Substitutions in a nanobody against a Bacillales immunity protein

The target is an Immunity protein 30 domain-containing protein from Bacillales.

Target sequence: MINKTWKGRLSLDIKSHLKRLYDNRLLESENEIRDFNESLMEVIAYNDVSVITDLCLVLDDETEQFEVMFDLIHGIESLYKNNIEEGLVCIAKAFPKMINAAKEWVEILHYRILNHPQVRLAYGKVLLGFDPSIMISIKELLIDIKNEDPDMFSESVNEVIKSI

Starting nanobody, numbered sequentially rather than by an antibody scheme: DVQLVESGGGLVQAGGSLRLSCAASGFIFRRFAMYWGRQAPGKGREWVSGITANGSFTAYAKSVKGRFTISRDNAKNTLYLQMNNLKPEDTALYYCARDTDIFDSQDYWGQGTQVTVSS

This is the structural model for those sequences.
Amino acid sequence: MINKTWKGRLSLDIKSHLKRLYDNRLLESENEIRDFNESLMEVIAYNDVSVITDLCLVLDDETEQFEVMFDLIHGIESLYKNNIEEGLVCIAKAFPKMINAAKEWVEILHYRILNHPQVRLAYGKVLLGFDPSIMISIKELLIDIKNEDPDMFSESVNEVIKSI
Amino acid sequence: DVQLVESGGGLVQAGGSLRLSCAASGFIFRRFAMYWGRQAPGKGREWVSGITANGSFTAYAKSVKGRFTISRDNAKNTLYLQMNNLKPEDTALYYCARDTDIFDSQDYWGQGTQVTVSS
Repeated sequence: MINKTWKGRLSLDIKSHLKRLYDNRLLESENEIRDFNESLMEVIAYNDVSVITDLCLVLDDETEQFEVMFDLIHGIESLYKNNIEEGLVCIAKAFPKMINAAKEWVEILHYRILNHPQVRLAYGKVLLGFDPSIMISIKELLIDIKNEDPDMFSESVNEVIKSI
Repeated sequence: DVQLVESGGGLVQAGGSLRLSCAASGFIFRRFAMYWGRQAPGKGREWVSGITANGSFTAYAKSVKGRFTISRDNAKNTLYLQMNNLKPEDTALYYCARDTDIFDSQDYWGQGTQVTVSS
């Protein structure tokens, strides 16, 4: 019988690091924060855009560790900045579950997508071919963002939704 | 160009209070999370407090929680830090910062405002 959890500081595979992020996501102790940060560093260093869906599911509105949740946002962005459409597909896949647990962070992530013409135009392209129920849910979020602050978001939101 | 200008620092006795301000320009302030950091003499930068774009979520370093309050006024493009019950170990250069961007990993931060707490 071999169980990697008792072999001291043996390296974890990527799936184990993703689970560790999720299990510690409320960041309620120094141990949870340390374990979270250690696993985040490992997942980002792995440098594979496909983990973004799982990283999005780690976001949670109930944690008080704002800096750590922003580090997670930065990690997600670092993974997809050179693979924009692929990363946006992964974010869209996560949306139904992410919006329920982390509405604040989902809004923040979408503000950051909308800030950049090349990113938001790619998002419109990705959503056009996506699961219609997910696409409609994202469109509703974008329309809410526009209505809350039309001076800031009307142009950027309209660019995304005009073709979907 | 992003510009962040801090003010409100000064010399204060232990137990005293100060209110720091950060005037932001050159970007759409209400779109970005913001934070305060500080750098004490001979030490590295320390994250102090952060606030989301709409102000609904705030967070604090353990060393300041309960004594410091971050806030923002998106209509005035201004970030604030109310610092109460100041201690000598709070002595530092305090700076505000705008969160990083997907294409711009450089933090934008101001020159800072000096806070000195005498015992």

Every structure and binding effect described here is a computer prediction, not a measurement.

1. What does S56Y do at a CDR2 position where the binder's serine has no steady contact with the target? It is predicted to boost binding, and this mutant becomes the working design. Tyr56 only grazes target Tyr111 and Glu148, but binder Asn54 now packs against Tyr111 and hydrogen-bonds to it, while binder Phe57 leaves target Trp105. The benefit may come partly from how the surrounding loop settles.

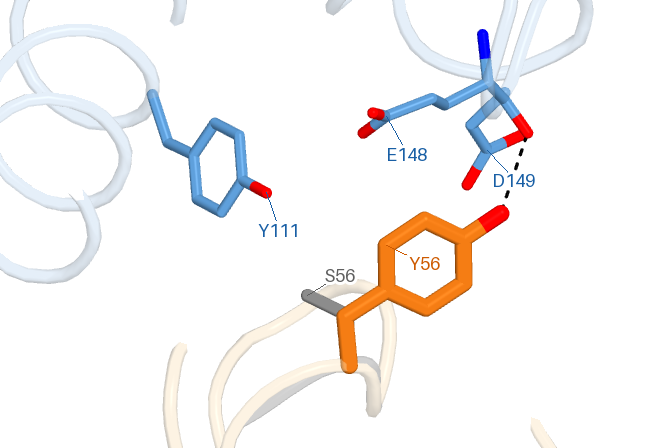
S56Y near target Tyr111, Glu148 and Asp149, with the old binder laid onto the new pose, the old side chain gray, the new one orange and target residues blue. In every panel, a dashed line is a polar contact in that particular model; some don't hold up in repeat predictions, and the text doesn't count them.

2. In CDR3, Asp99 hydrogen-bonds to target His74 and forms a salt bridge with target Arg112, so how does D99Y fare? Predicted affinity decreases sharply, and Asp99 stays. The mutant cannot be placed reliably on the target. A bulky, neutral ring is probably a poor substitute for a compact carboxylate facing arginine.

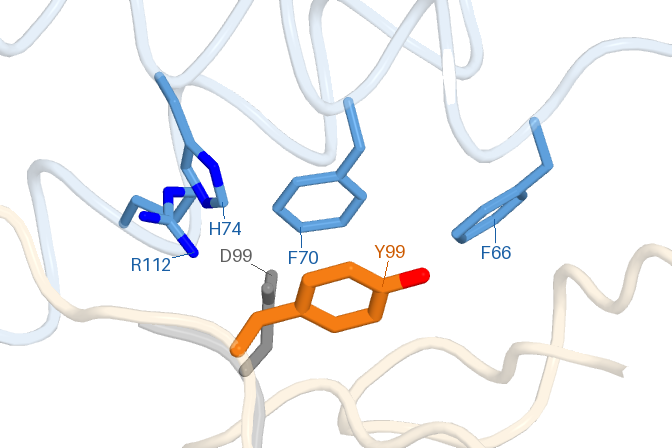
D99Y with target Phe66, Phe70, His74 and Arg112.

3. What happens when A53V enlarges a CDR2 alanine that just brushes target Met152? The result is a predicted gain, and Val53 joins the working design. Valine rests against both Tyr111 and Met152 of the target, suggesting that its extra methyl groups fill space beside these largely nonpolar side chains.

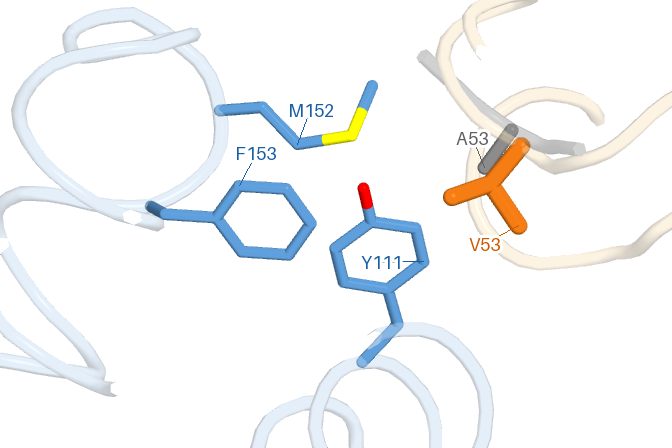
A53V beside target Tyr111, Met152 and Phe153.

4. How does V53I fare together with D99Y, given that Val53 lies against target Tyr111 and Met152 and Asp99 engages target Phe70, His74 and Arg112? The predicted effect is strongly negative, and neither substitution is kept. No trustworthy pose emerges. D99Y was already very costly alone and could account for the loss, so this mutant says little about isoleucine at 53.

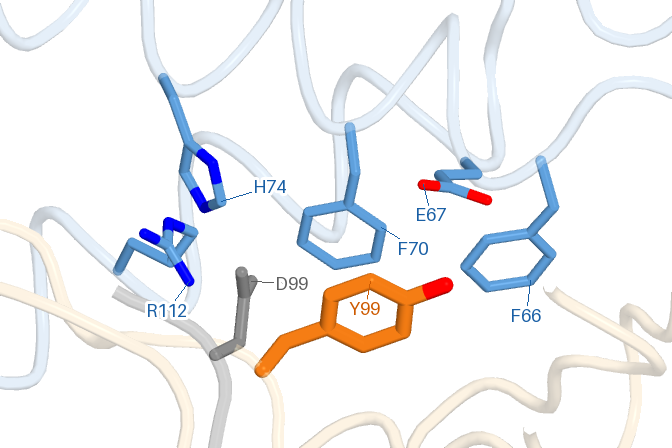
D99Y in the double mutant, with target Phe66, Glu67, Phe70, His74 and Arg112.

5. CDR3's Thr100 hydrogen-bonds to target His74 and has a backbone hydrogen bond with target Arg112, so what follows from T100A? Predicted affinity increases, and the working design takes Ala100. Alanine keeps the backbone bond and packs against His74 instead of hydrogen-bonding to it. A polar group must shed water to enter an interface, and threonine's bond may not have repaid that cost.

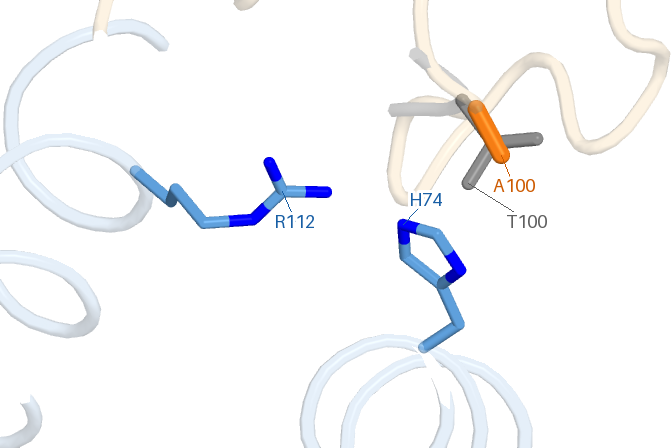
T100A next to target His74 and Arg112.

6. What comes of F57R, which replaces a CDR2 ring lying across target Glu104, Glu107, Ile108 and Tyr111? A large predicted loss follows, so Phe57 remains. Arginine makes a salt bridge with Glu104 and still touches Ile108, but gives up Glu107 and Tyr111. Binder Asn54 and Tyr56 also lose packing. The charge pair apparently cannot replace the ring's broad contact.

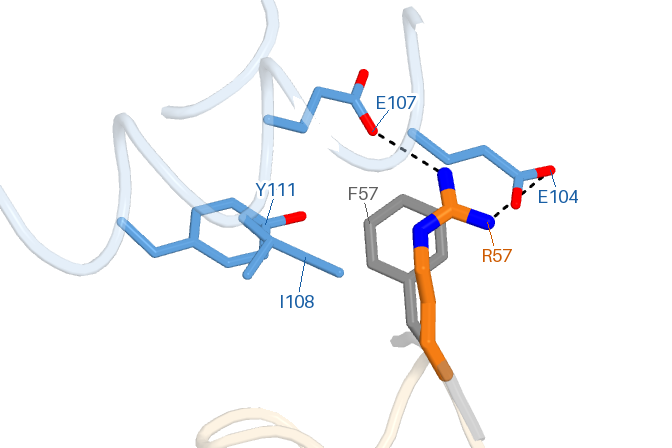
F57R among target Glu104, Glu107, Ile108 and Tyr111.

7. With Phe103 in CDR3 resting on target Ile84, His116 and Val119, what is the effect of F103I? It is predicted to diminish binding and is set aside. Isoleucine retains His116 and Val119 but misses Ile84, and binder Ala100 and Ile102 each lose some packing. Hydrophobic character alone seems insufficient here without the reach of a ring.

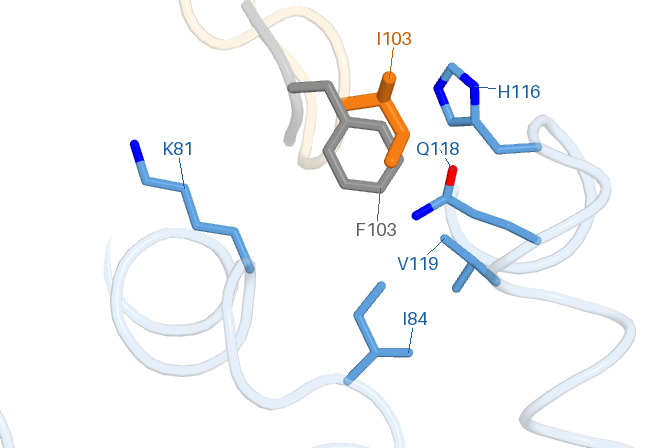
F103I with target Ile84, His116, Gln118 and Val119.

8. What if T52I, at a CDR2 threonine touching target Ile108 and Tyr111, is combined with D99T, at the aspartate bonded to target His74 and Arg112? Predicted affinity decreases greatly, leaving the working design as it was. Ile52 keeps the same partners, whereas Thr99 hardly reaches its own, and binder Arg31 and Phe57 lose some contacts. The missing salt bridge is a likely cause, although the two substitutions cannot be separated here.

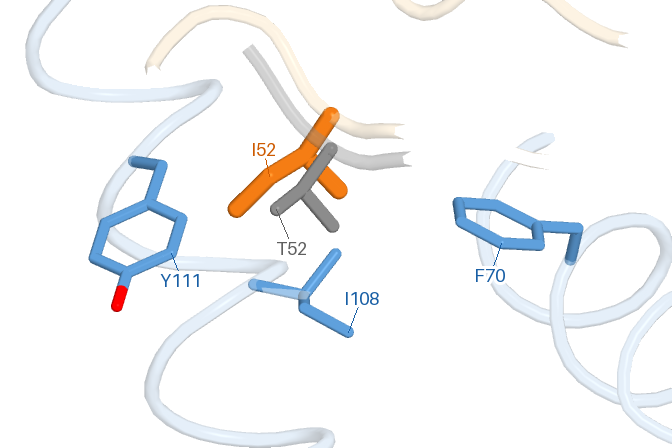
T52I in the double mutant, with target Phe70, Ile108 and Tyr111.

9. Binder Tyr56 now leans on target Glu148, so what does Y56Q do? Predicted affinity is essentially unchanged, and the working design retains tyrosine. Glutamine makes only glancing contact with target Tyr111 and Glu148. Since it does about as well, the position may favor a side chain longer than serine without needing an aromatic one.

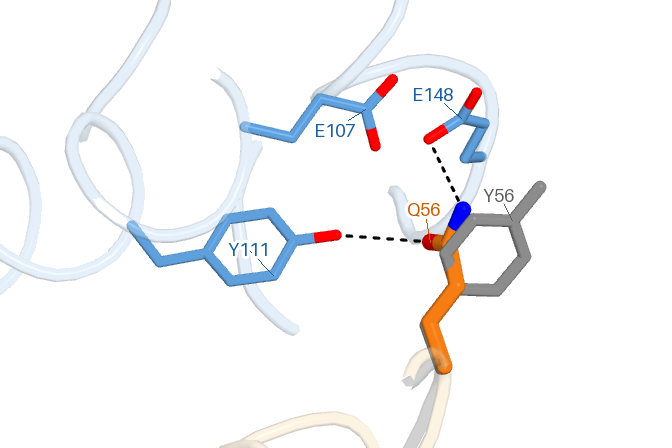
Y56Q near target Glu107, Tyr111 and Glu148.

10. How does D99S fare, putting a small polar residue where aspartate bonds to target His74 and Arg112? The predicted loss is large, and the substitution is dropped. Serine only skims His74 and has no bridge to Arg112. With a small residue suffering as a bulky one does, the likely common cause is the absent carboxylate.

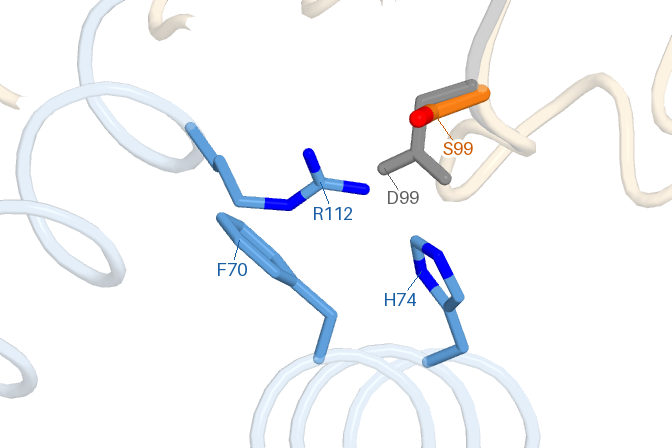
D99S facing target Phe70, His74 and Arg112.

11. What does I102D do to a CDR3 position nestled among target Glu77, Tyr80, Lys81 and His116? It is predicted to diminish binding severely, so Ile102 is retained. The modelled pose is too uncertain to give contacts. Plausibly, aspartate removes nonpolar surface and brings a negative charge near Glu77. Even charged target residues have carbon stretches that a hydrophobic side chain can cover.

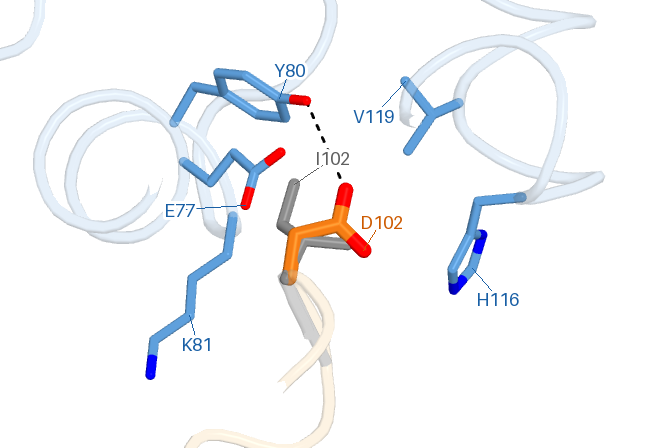
I102D amid target Glu77, Tyr80, Lys81 and His116.

12. What follows when F57P puts proline in place of the binder ring that covers target Glu104, Glu107, Ile108 and Tyr111? The predicted effect is heavily negative, and the mutant is discarded. Proline makes no lasting target contact, and binder Tyr56 comes away from target Glu148. Beyond the lost packing, proline's constrained backbone may reshape CDR2.

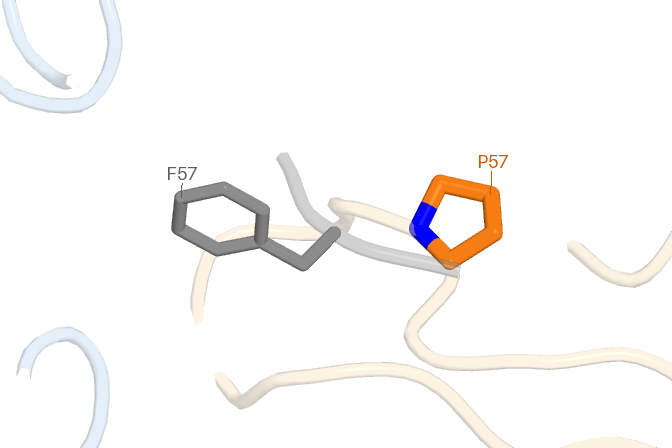
F57P with the old binder laid onto the new pose and no target residue near enough to draw.

13. Binder Tyr56 packs against target Glu148, while Ser105 in CDR3 has no consistent target partner, so what do Y56R and S105P do together? They bring a predicted gain, and both enter the working design. Arg56 keeps the packing on Glu148 and adds a salt bridge to it, and Pro105 lightly touches target Lys81. Charge pairing, a stiffer CDR3 or both could be responsible, as neither substitution is tested alone.

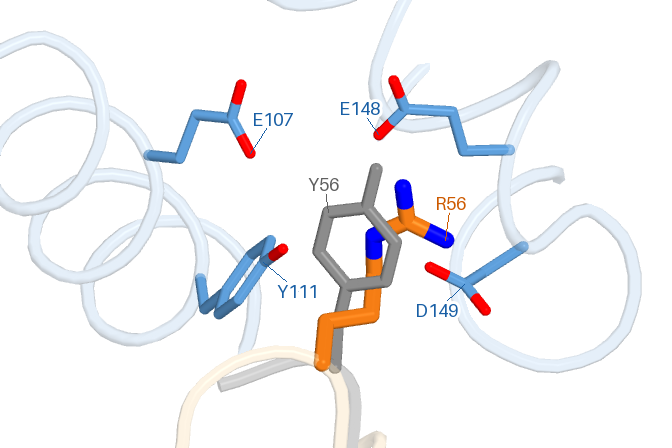
Y56R in the double mutant, with target Glu107, Tyr111, Glu148 and Asp149.

14. What is the effect of N54Y, at a CDR2 asparagine that hydrogen-bonds to target Tyr111 and packs against it and target Met152? Predicted affinity decreases steeply, and Asn54 stays. Tyrosine touches target Tyr111, Asp149 and Phe153, and its hydrogen bond goes to Asp149. Meanwhile binder Val53 loses Met152 and binder Phe57 loses Tyr111, so the larger ring seems to gain its contacts at its neighbors' expense.

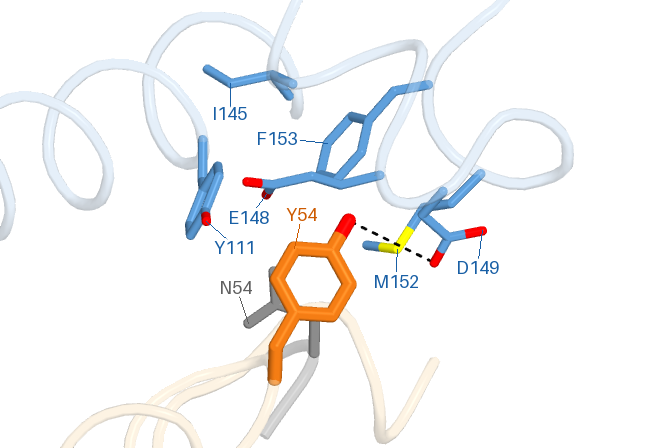
N54Y with target Tyr111, Asp149, Met152 and Phe153.

15. How does F57R behave with Arg56 beside it, when binder Phe57 still spans target Glu104, Glu107, Ile108 and Tyr111? It is predicted to diminish binding, though less heavily than before, and is not adopted. Arg57 packs and forms a salt bridge only with Glu104. Binder Arg56 loses its bridge to target Glu148, and binder Asn54 its packing on Tyr111. Again, lost contacts probably outweigh the new one.

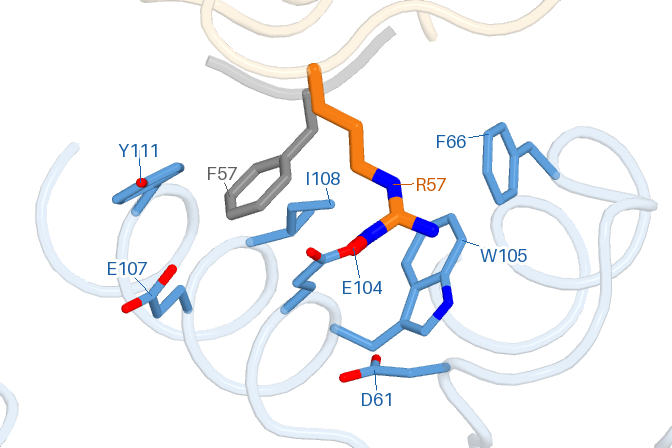
F57R in the Arg56 background, with target Glu104, Trp105, Glu107, Ile108 and Tyr111.

16. What happens when F57H alters that same ring and I102Y replaces the isoleucine lying against target Glu77, Tyr80, Lys81 and His116? The pair gives a large predicted loss, and neither is carried forward. His57 retains most packing and hydrogen-bonds to target Glu107 and Tyr111. Tyr102 leaves Glu77, reaches target Ile84 and Val119, and hydrogen-bonds to the backbone of Lys81. Binder Arg56 shifts its salt bridge from target Glu148 to Asp149. These contacts do not readily explain the loss, and neither substitution can be singled out.

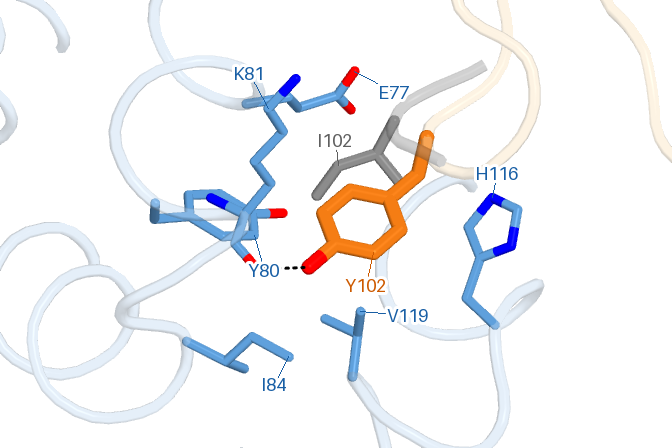
I102Y in the double mutant, with target Glu77, Tyr80, Lys81, Ile84, His116 and Val119.

17. What does F103Y do by adding a hydroxyl to the binder ring that meets target Ile84, His116 and Val119? The predicted effect is about neutral, and Phe103 is kept. Tyrosine holds His116 and Val119 and trades Ile84 for packing and a hydrogen bond with target Gln118. That new partner may offer the compensation that isoleucine lacked.

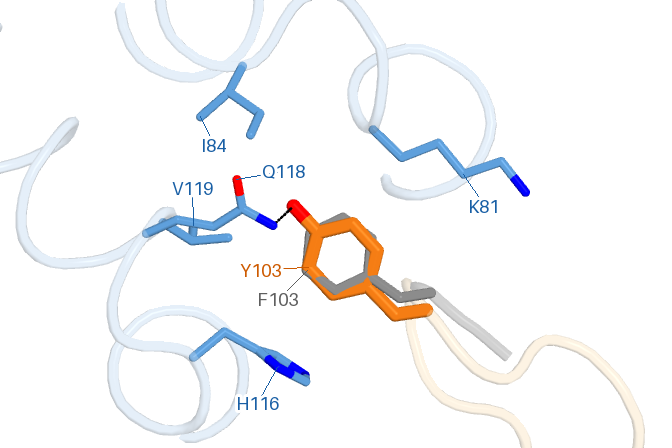
F103Y beside target Ile84, His116, Gln118 and Val119.

18. What results from D99G, which removes a binder side chain that touches target Phe70 and bonds to target His74 and Arg112? Predicted affinity decreases greatly, and the working design keeps Asp99. Glycine holds no stable contact with the target, which again points to the importance of the carboxylate.

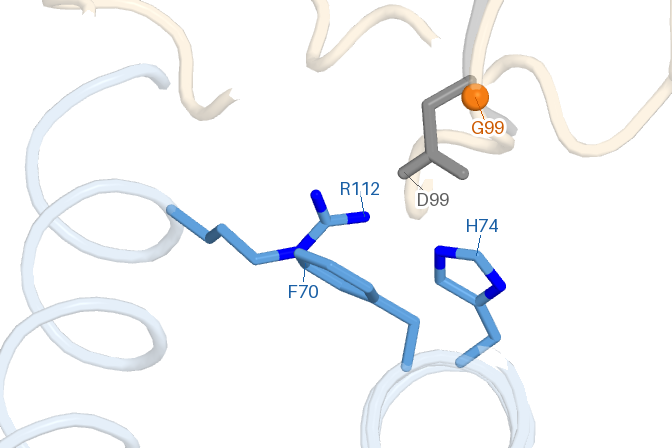
D99G with target Phe70, His74 and Arg112.

The best design overall is mutant 13, which differs from the start by A53V, S56R, T100A and S105P. It shows a large predicted gain over the starting nanobody, and its interface is modelled with confidence.

Final sequence: DVQLVESGGGLVQAGGSLRLSCAASGFIFRRFAMYWGRQAPGKGREWVSGITVNGRFTAYAKSVKGRFTISRDNAKNTLYLQMNNLKPEDTALYYCARDADIFDPQDYWGQGTQVTVSS

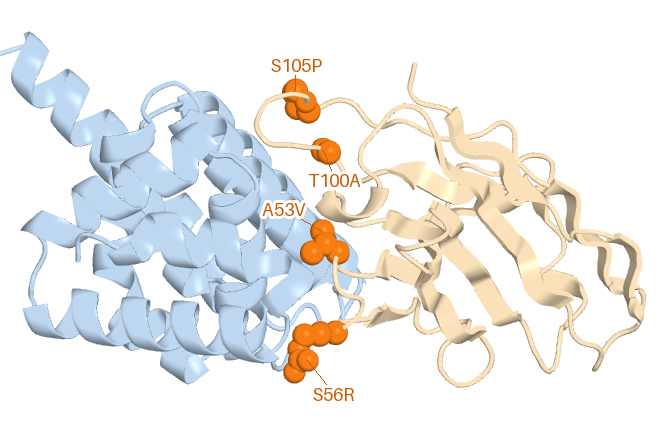
The whole final complex, with the target pale blue, the binder pale orange and the side chains that differ from the start as orange spheres.

In CDR3, the predictions favor aspartate at 99, paired with target His74 and Arg112. Every mutant that replaces it carries a large predicted loss. Around it they favor a small alanine at 100, a hydrophobic isoleucine at 102 against target Tyr80 and its neighbors, and an aromatic ring at 103, either phenylalanine or tyrosine, over target His116 and Val119.

In CDR2, they favor valine at 53 and asparagine at 54 against target Tyr111 and Met152, and phenylalanine at 57 along the target helix from Glu104 to Tyr111. Position 56 is more tolerant, with arginine facing target Glu148 doing best when accompanied by binder Pro105. The changes to avoid are removing the carboxylate at 99, introducing one at 102, crowding 54 with tyrosine, shortening 103 to isoleucine, and trading the ring at 57 for proline or arginine, even when a new salt bridge forms.